The target was a bacterial ubiquitin-like domain-containing protein, possibly represented here by a single domain. Its binding site combined a β-strand with a neighbouring helix that carried both hydrophobic and charged side chains.

Target sequence: MGKVRVTIMDTTGSKSQEASLPDDAPVRRIVAKLVQMMSLPTTGPDGQPMSYKFHHKASGTQLTDEQTLADANVQDGDVLRLQPEITAGRAIG

Starting minibinder, 87 residues: SNYYPNGGYGYEEDGIGLKVDNPLFQKIVDEMRKYLKKKGITSKKEQNALMAKYVKELAQAVYDKSLSKKQKRKIMKKIKKRFIKEN

Backbone model:
């Protein structure tokens, strides 16, 4: 029942999509579903594992996987950027 | 669904709605709804139920990175044709 309407921006900022997201679900679940629905890559150019985080433009913060959009005070009309992160780096040494 | 401020059709799964910003998707989904209306199916709930699996297939084609633009158009038009044949 609780939904927030946001704009999802891709990594380049050149494409945006309107979305209706549950405000009471963990960010990790929302991101995983969006990655699936939008067929976003889950590996980098070198085959490295890659995940996505939400960056909340209005607050300038990156959301944690465990919080909800309500926890982060995401409002209707806000922009969330899907930021890719390489989760496995090369071992040093 | 009507949760998008600028209107248009989208795809919902597990409580997550995504407006599909693809002109052919929007045109085909609109045409499918109008087809059902002309057949006397005027309830939006019933229209949505009949369209749901086809809308999912259309969205999957839009986001399928293995398909060329031309292949996407061909697949999406075939999905519309199948919807009409089956409904």
């Amino acid at each position: 029942m609780g939904k927030v309407r946001v704009t999802i921006m891709d990594t380049t900022g050149s494409k945006s999509q309107e979305a209706s997201l549950p405000d009471d679900a963990p960010v990790r679940r929302i991101v995983a579903k969006l990655v699936q629905m939008m067929s976003l890559p889950t590996t980098g150019p070198d085959g490295q594992p890659m995940s996505y985080k939400f960056h909340h433009k209005a607050s300038g913060t990156q959301l944690t996987d465990e919080q909800t959009l309500a926890d982060a005070n995401v409002q209707d009309g806000d922009v969330l950027r899907l930021q890719p992160e390489i989760t496995a780096g090369r071992a040093i040494g | 669904s009507n949760y998008y401020p600028n209107g248009g059709y989208g795809y919902e799964e597990d409580g997550i709605g995504l407006k599909v910003d693809n002109p052919l998707f929007q045109k085909i989904v609109d045409e499918m709804r109008k087809y059902l209306k002309k057949k006397g199916i005027t309830s939006k709930k019933e229209q949505n139920a009949l369209m749901a699996k086809y809308v999912k297939e259309l969205a999957q084609a839009v986001y399928d990175k293995s398909l060329s633009k031309k292949q996407k158009r061909k697949i999406m038009k075939k999905i519309k044709k199948r919807f009409i044949k089956e409904n």

In the starting design, binder Gly17 and Lys19 paired through their backbones with target Ser20 and Glu18, while binder Ile16 and Leu18 lay against the target helix. All structures, and every gain, loss or lack of change described, were computed rather than measured.

## Variant 1: G15N+G17P+L18F

Incorporating G15N+G17P+L18F was predicted to reduce affinity sharply, and no reliable complex emerged. Binder Gly15 and Gly17 had made backbone hydrogen bonds to target Lys3 and Ser20, and Leu18 had contacted target Gln17, Met37 and Met38. Proline lacks an amide hydrogen and may have disrupted strand pairing, although its effect was not isolated.

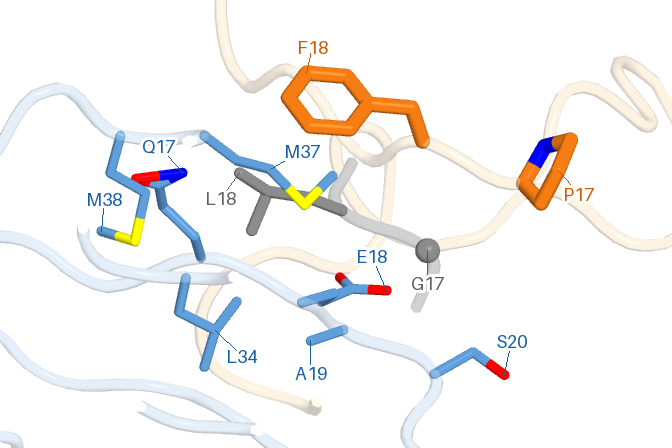
L18F and G17P overlaid on the earlier pose near target Gln17, Ser20 and Met37, with old side chains gray, new ones orange and target residues blue. Here and below, any dashes link polar atoms that lie close in one sampled model; some don't hold up in repeat predictions, and the text doesn't count them.

## Variant 2: D14Y

The modelled complex bearing D14Y was likely no different in strength from the baseline, still the starting design. This loop position exchanged a salt bridge with target Lys33 for a hydrogen bond to Gln36 and broader packing on the helix, changes that may have offset each other.

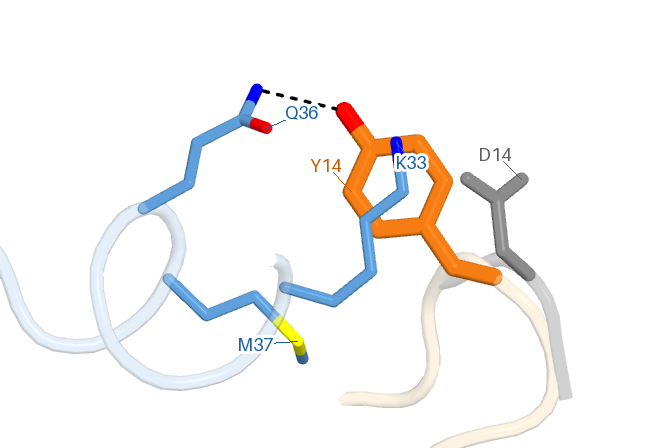
D14Y beside target Lys33, Gln36 and Met37.

## Variant 3: Q71E

With Q71E, the binder's predicted hold on the target was essentially unchanged. Neither side chain at this position in the third helix made a persistent target contact, which probably explained why the charge was tolerated.

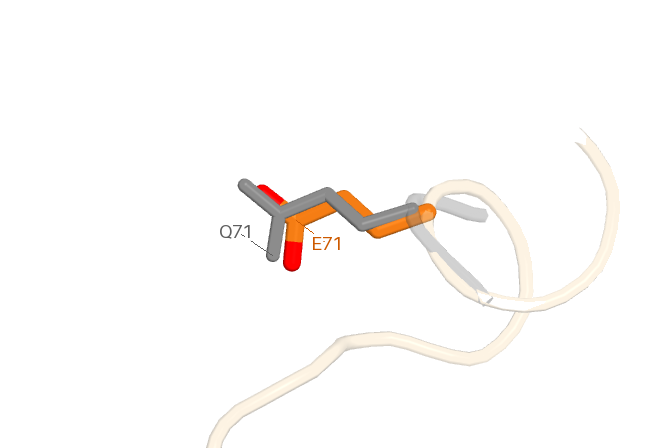
Q71E, with no target residue near enough to draw.

## Variant 4: I16E

Introducing I16E greatly reduced computed affinity and left the binding pose uncertain. Ile16, on the binder's second strand, had nestled among target Pro22, Ile30, Lys33, Leu34 and Met37. Burying a carboxylate in this largely nonpolar patch was presumably costly.

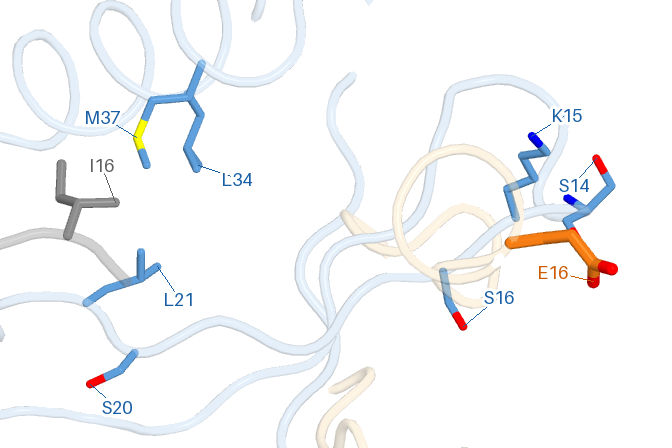
I16E overlaid on the earlier pose, with target Ser20, Leu21, Leu34 and Met37.

## Variant 5: Y3E+L18Q+Y63R

The complex bearing Y3E+L18Q+Y63R was predicted to be far looser than the baseline, with no dependable pose. Binder Tyr3 had rested on target Arg5, and both Leu18 and Tyr63 on target Gln17 and Met38. More polar replacements may have undone this packing, but no single mutation could be blamed.

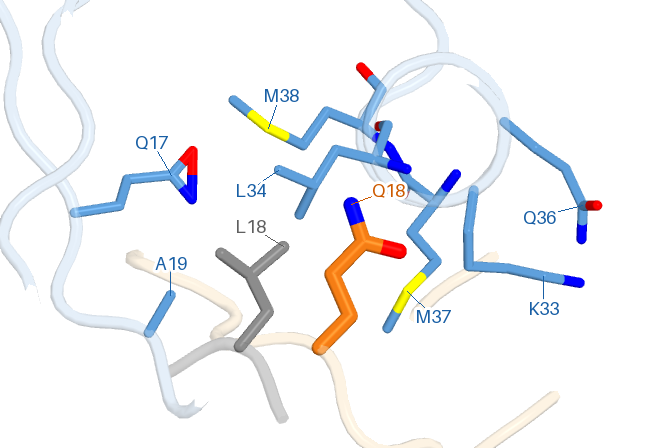
L18Q overlaid on the earlier pose near target Gln17, Met37 and Met38.

## Variant 6: Y3S

With Y3S, the modelled hold stayed about the same. Serine only grazed target Arg5 and Ser20, suggesting that the tyrosine's packing against Arg5 had contributed little, or that a new backbone hydrogen bond from binder Asn6 to target Glu18 compensated.

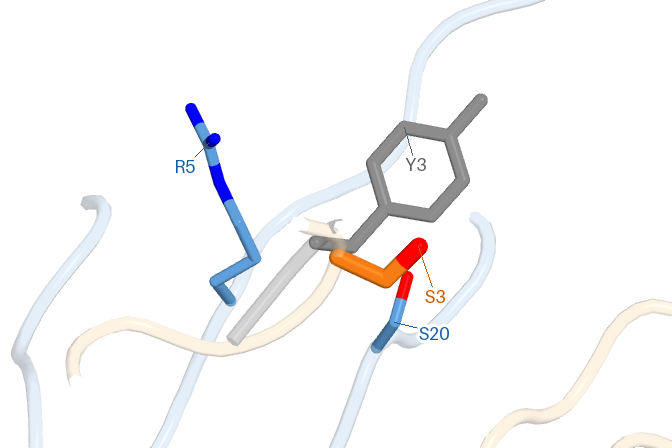
Y3S beside target Arg5 and Ser20.

## Variant 7: Y63F

Incorporating Y63F was predicted to boost affinity greatly, and this variant became the baseline. Removing the hydroxyl from this second-helix residue cost a hydrogen bond to target Gln17 and contact with Met38, but preserved packing against Gln17 and a backbone hydrogen bond to Ser39. Among other shifts, binder Lys19 gained a backbone hydrogen bond to target Gln17, and binder Lys65 reached target Ser39. Phenylalanine may have been cheaper to desolvate, although the contacts alone did not explain so large a gain.

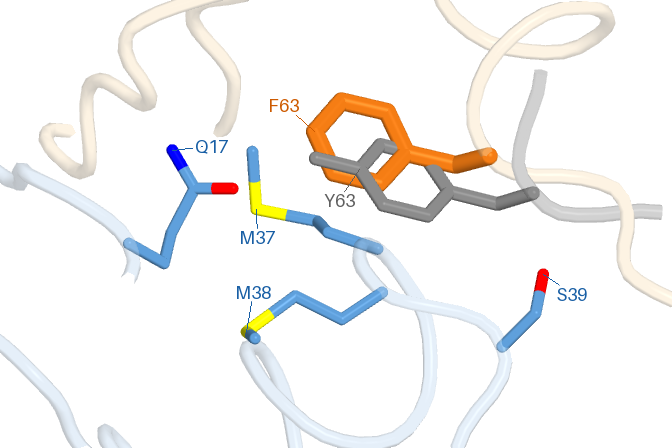
Y63F beside target Gln17, Met37, Met38 and Ser39.

## Variant 8: Y11M

The computed complex bearing Y11M was likely looser than the new baseline. Both side chains reached target Met37 from the binder's first strand, so the contacts offered no clear cause. An aromatic face may have suited the methionine better than a flexible chain did.

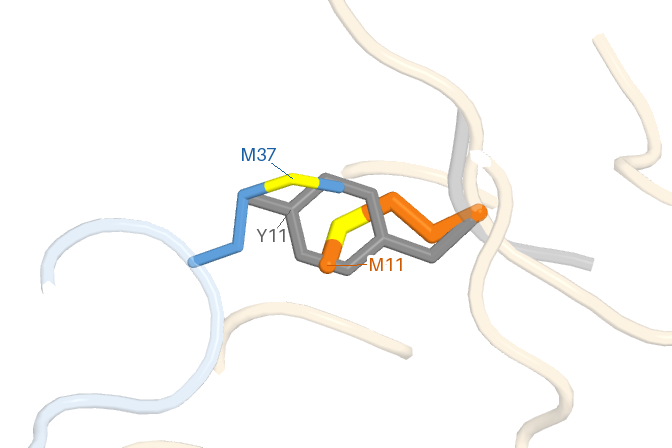
Y11M beside target Met37.

## Variant 9: D14I+K19Y+F63H

With D14I+K19Y+F63H, the predicted hold loosened drastically, and the binder could not be placed reliably. The mutations removed the charges that had paired with target Lys33 and Glu18, and made the ring beside target Gln17 more polar. Any of these could have contributed.

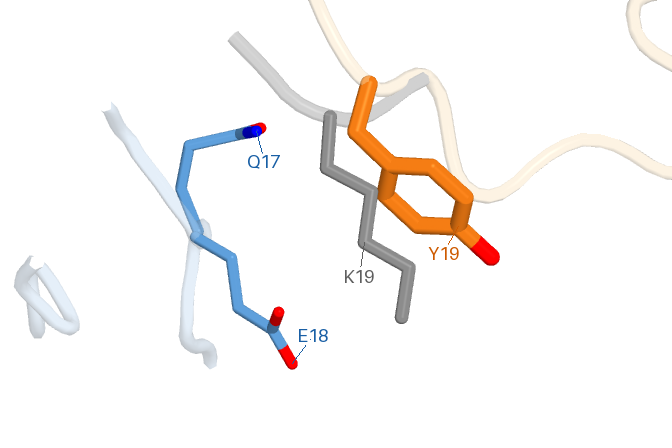
K19Y overlaid on the earlier pose near target Gln17 and Glu18.

## Variant 10: N6F

Incorporating N6F was not expected to alter affinity appreciably, and the baseline stood. Binder Asn6 had no lasting contact in that design, whereas phenylalanine reached from the loop across target Glu18, Ala19 and Ser20. This added packing brought no evident benefit by itself.

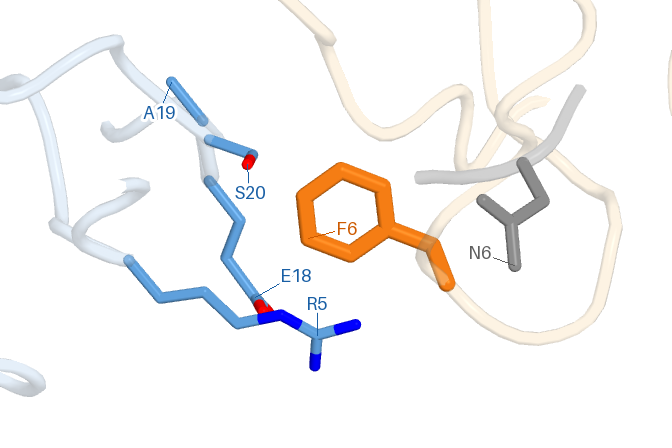
N6F near target Arg5, Glu18, Ala19 and Ser20, with the old binder overlaid on the new pose.

## Variant 11: K19R

The complex bearing K19R was predicted to be looser than the baseline. Arginine preserved the backbone hydrogen bonds to target Gln17 and Glu18 but lost the salt bridge to Glu18. That loss may have mattered in this background, despite new contacts from binder Tyr4 and Asn6.

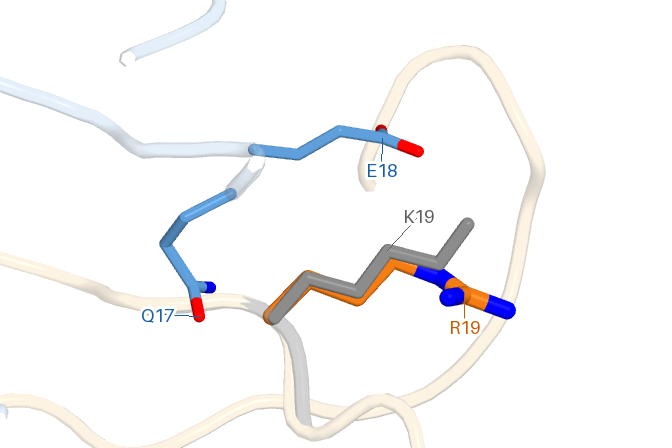
K19R beside target Gln17 and Glu18.

## Variant 12: P5Y+D14N+F63S

With P5Y+D14N+F63S, the computed hold weakened greatly. Binder Tyr5 gained packing against target Glu18 and Ala19, but Asn14 could not form the salt bridge to target Lys33, and Ser63 lost the contacts with target Gln17 and Ser39. Since D14Y had shed the same salt bridge harmlessly, losing the ring at position 63 was a plausible, though unproven, cause.

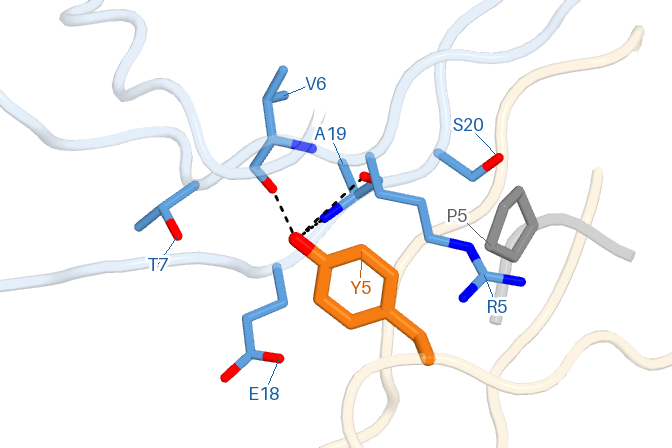
P5Y near target Arg5, Glu18 and Ala19, with the old binder overlaid on the new pose.

## Variant 13: N6F+E12Y+K19R

Incorporating N6F+E12Y+K19R raised predicted affinity, and all three mutations joined Y63F in the baseline. Binder Phe6 covered target Glu18, Ala19 and Ser20, while the adjacent Pro5 gained contacts with target Arg5 and Ser20. Binder Arg19 again lacked the salt bridge, and Tyr12, like the glutamate before it, only brushed target Met37. Because N6F alone had been neutral and K19R unfavourable, the gain presumably arose from E12Y or from the combination.

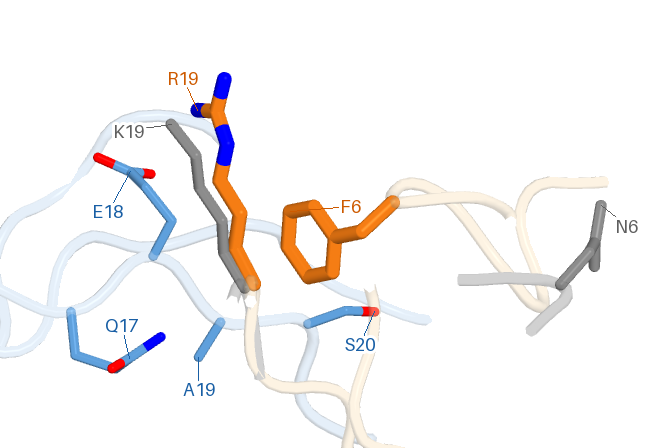
K19R and N6F beside target Gln17, Glu18, Ala19 and Ser20.

## Variant 14: G17A

The modelled complex bearing G17A was about as tight as the baseline, which was retained. Alanine kept the backbone hydrogen bond with target Ser20, and its methyl group added no contact.

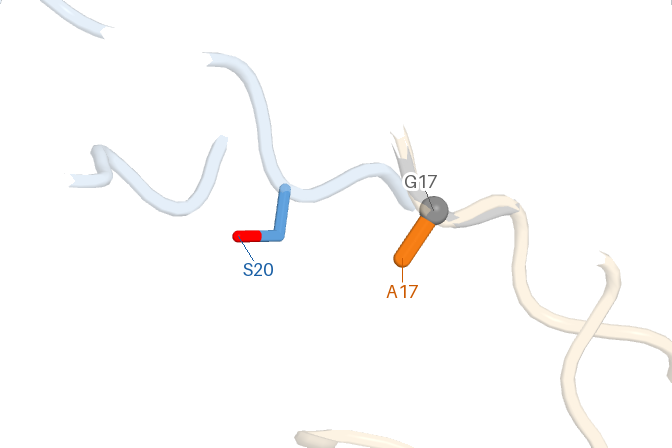
G17A beside target Ser20.

## Variant 15: F6Y

With F6Y, the binder's predicted hold loosened. Tyrosine merely skimmed target Arg5, Glu18 and Ser20, and binder Pro5 lost contact with Ser20. The hydroxyl may have kept the ring from settling on the strand, outweighing a new salt bridge between binder Arg19 and target Glu18.

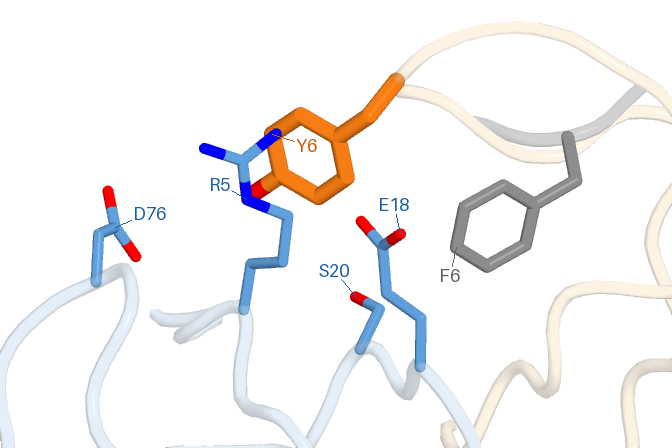
F6Y near target Arg5, Glu18, Ser20 and Asp76, with the old binder overlaid on the new pose.

## Variant 16: G17M

Introducing G17M left computed affinity about the same, and it was not carried forward. Backbone pairing with target Ser20 persisted, although binder Pro5 and Leu18 lost some packing. As with alanine, this position seemed to act mainly through its backbone.

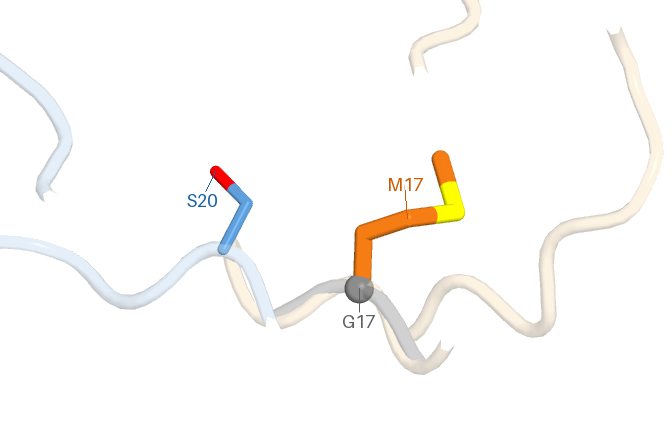
G17M beside target Ser20.

## The final design and the target's preferences

The best design was variant 13, which carried N6F+E12Y+K19R+Y63F and was predicted to bind far more tightly than the starting design.

Final sequence: SNYYPFGGYGYYEDGIGLRVDNPLFQKIVDEMRKYLKKKGITSKKEQNALMAKYVKELAQAVFDKSLSKKQKRKIMKKIKKRFIKEN

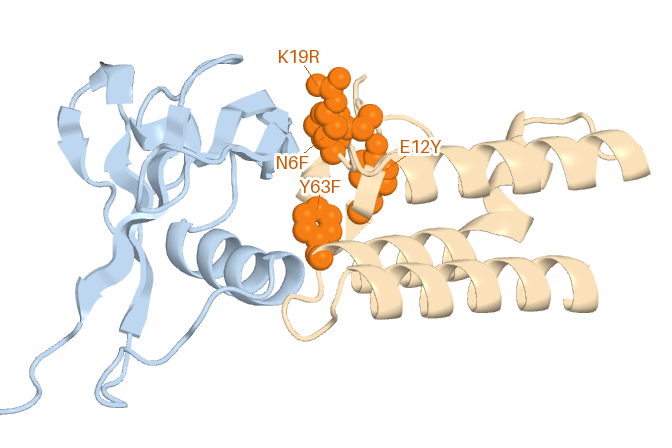
The final complex, with the target pale blue, the binder pale orange and the side chains changed from the start shown as orange spheres.

The predictions favoured a binder strand paired with target Glu18 and Ser20, with hydrophobic side chains alongside. Binder Ile16 lay against target Leu21, Ile30, Lys33 and Met37, and binder Leu18, never mutated alone, against target Gln17, Ala19 and Met37. Around this core, phenylalanine was preferred to tyrosine at binder positions 63 and 6, and tyrosine to methionine at position 11. Lysine was favoured at position 19 in the single comparison, and arginine was carried forward only with Phe6 and Tyr12.

Binder positions 3, 14 and 71 tolerated the single substitutions tried, and position 17 accepted glycine, alanine or methionine. The predictions argued most directly against a negative charge at position 16. On the weaker evidence of combined mutations, they also discouraged proline in the pairing strand and polar replacements at positions 18 and 63.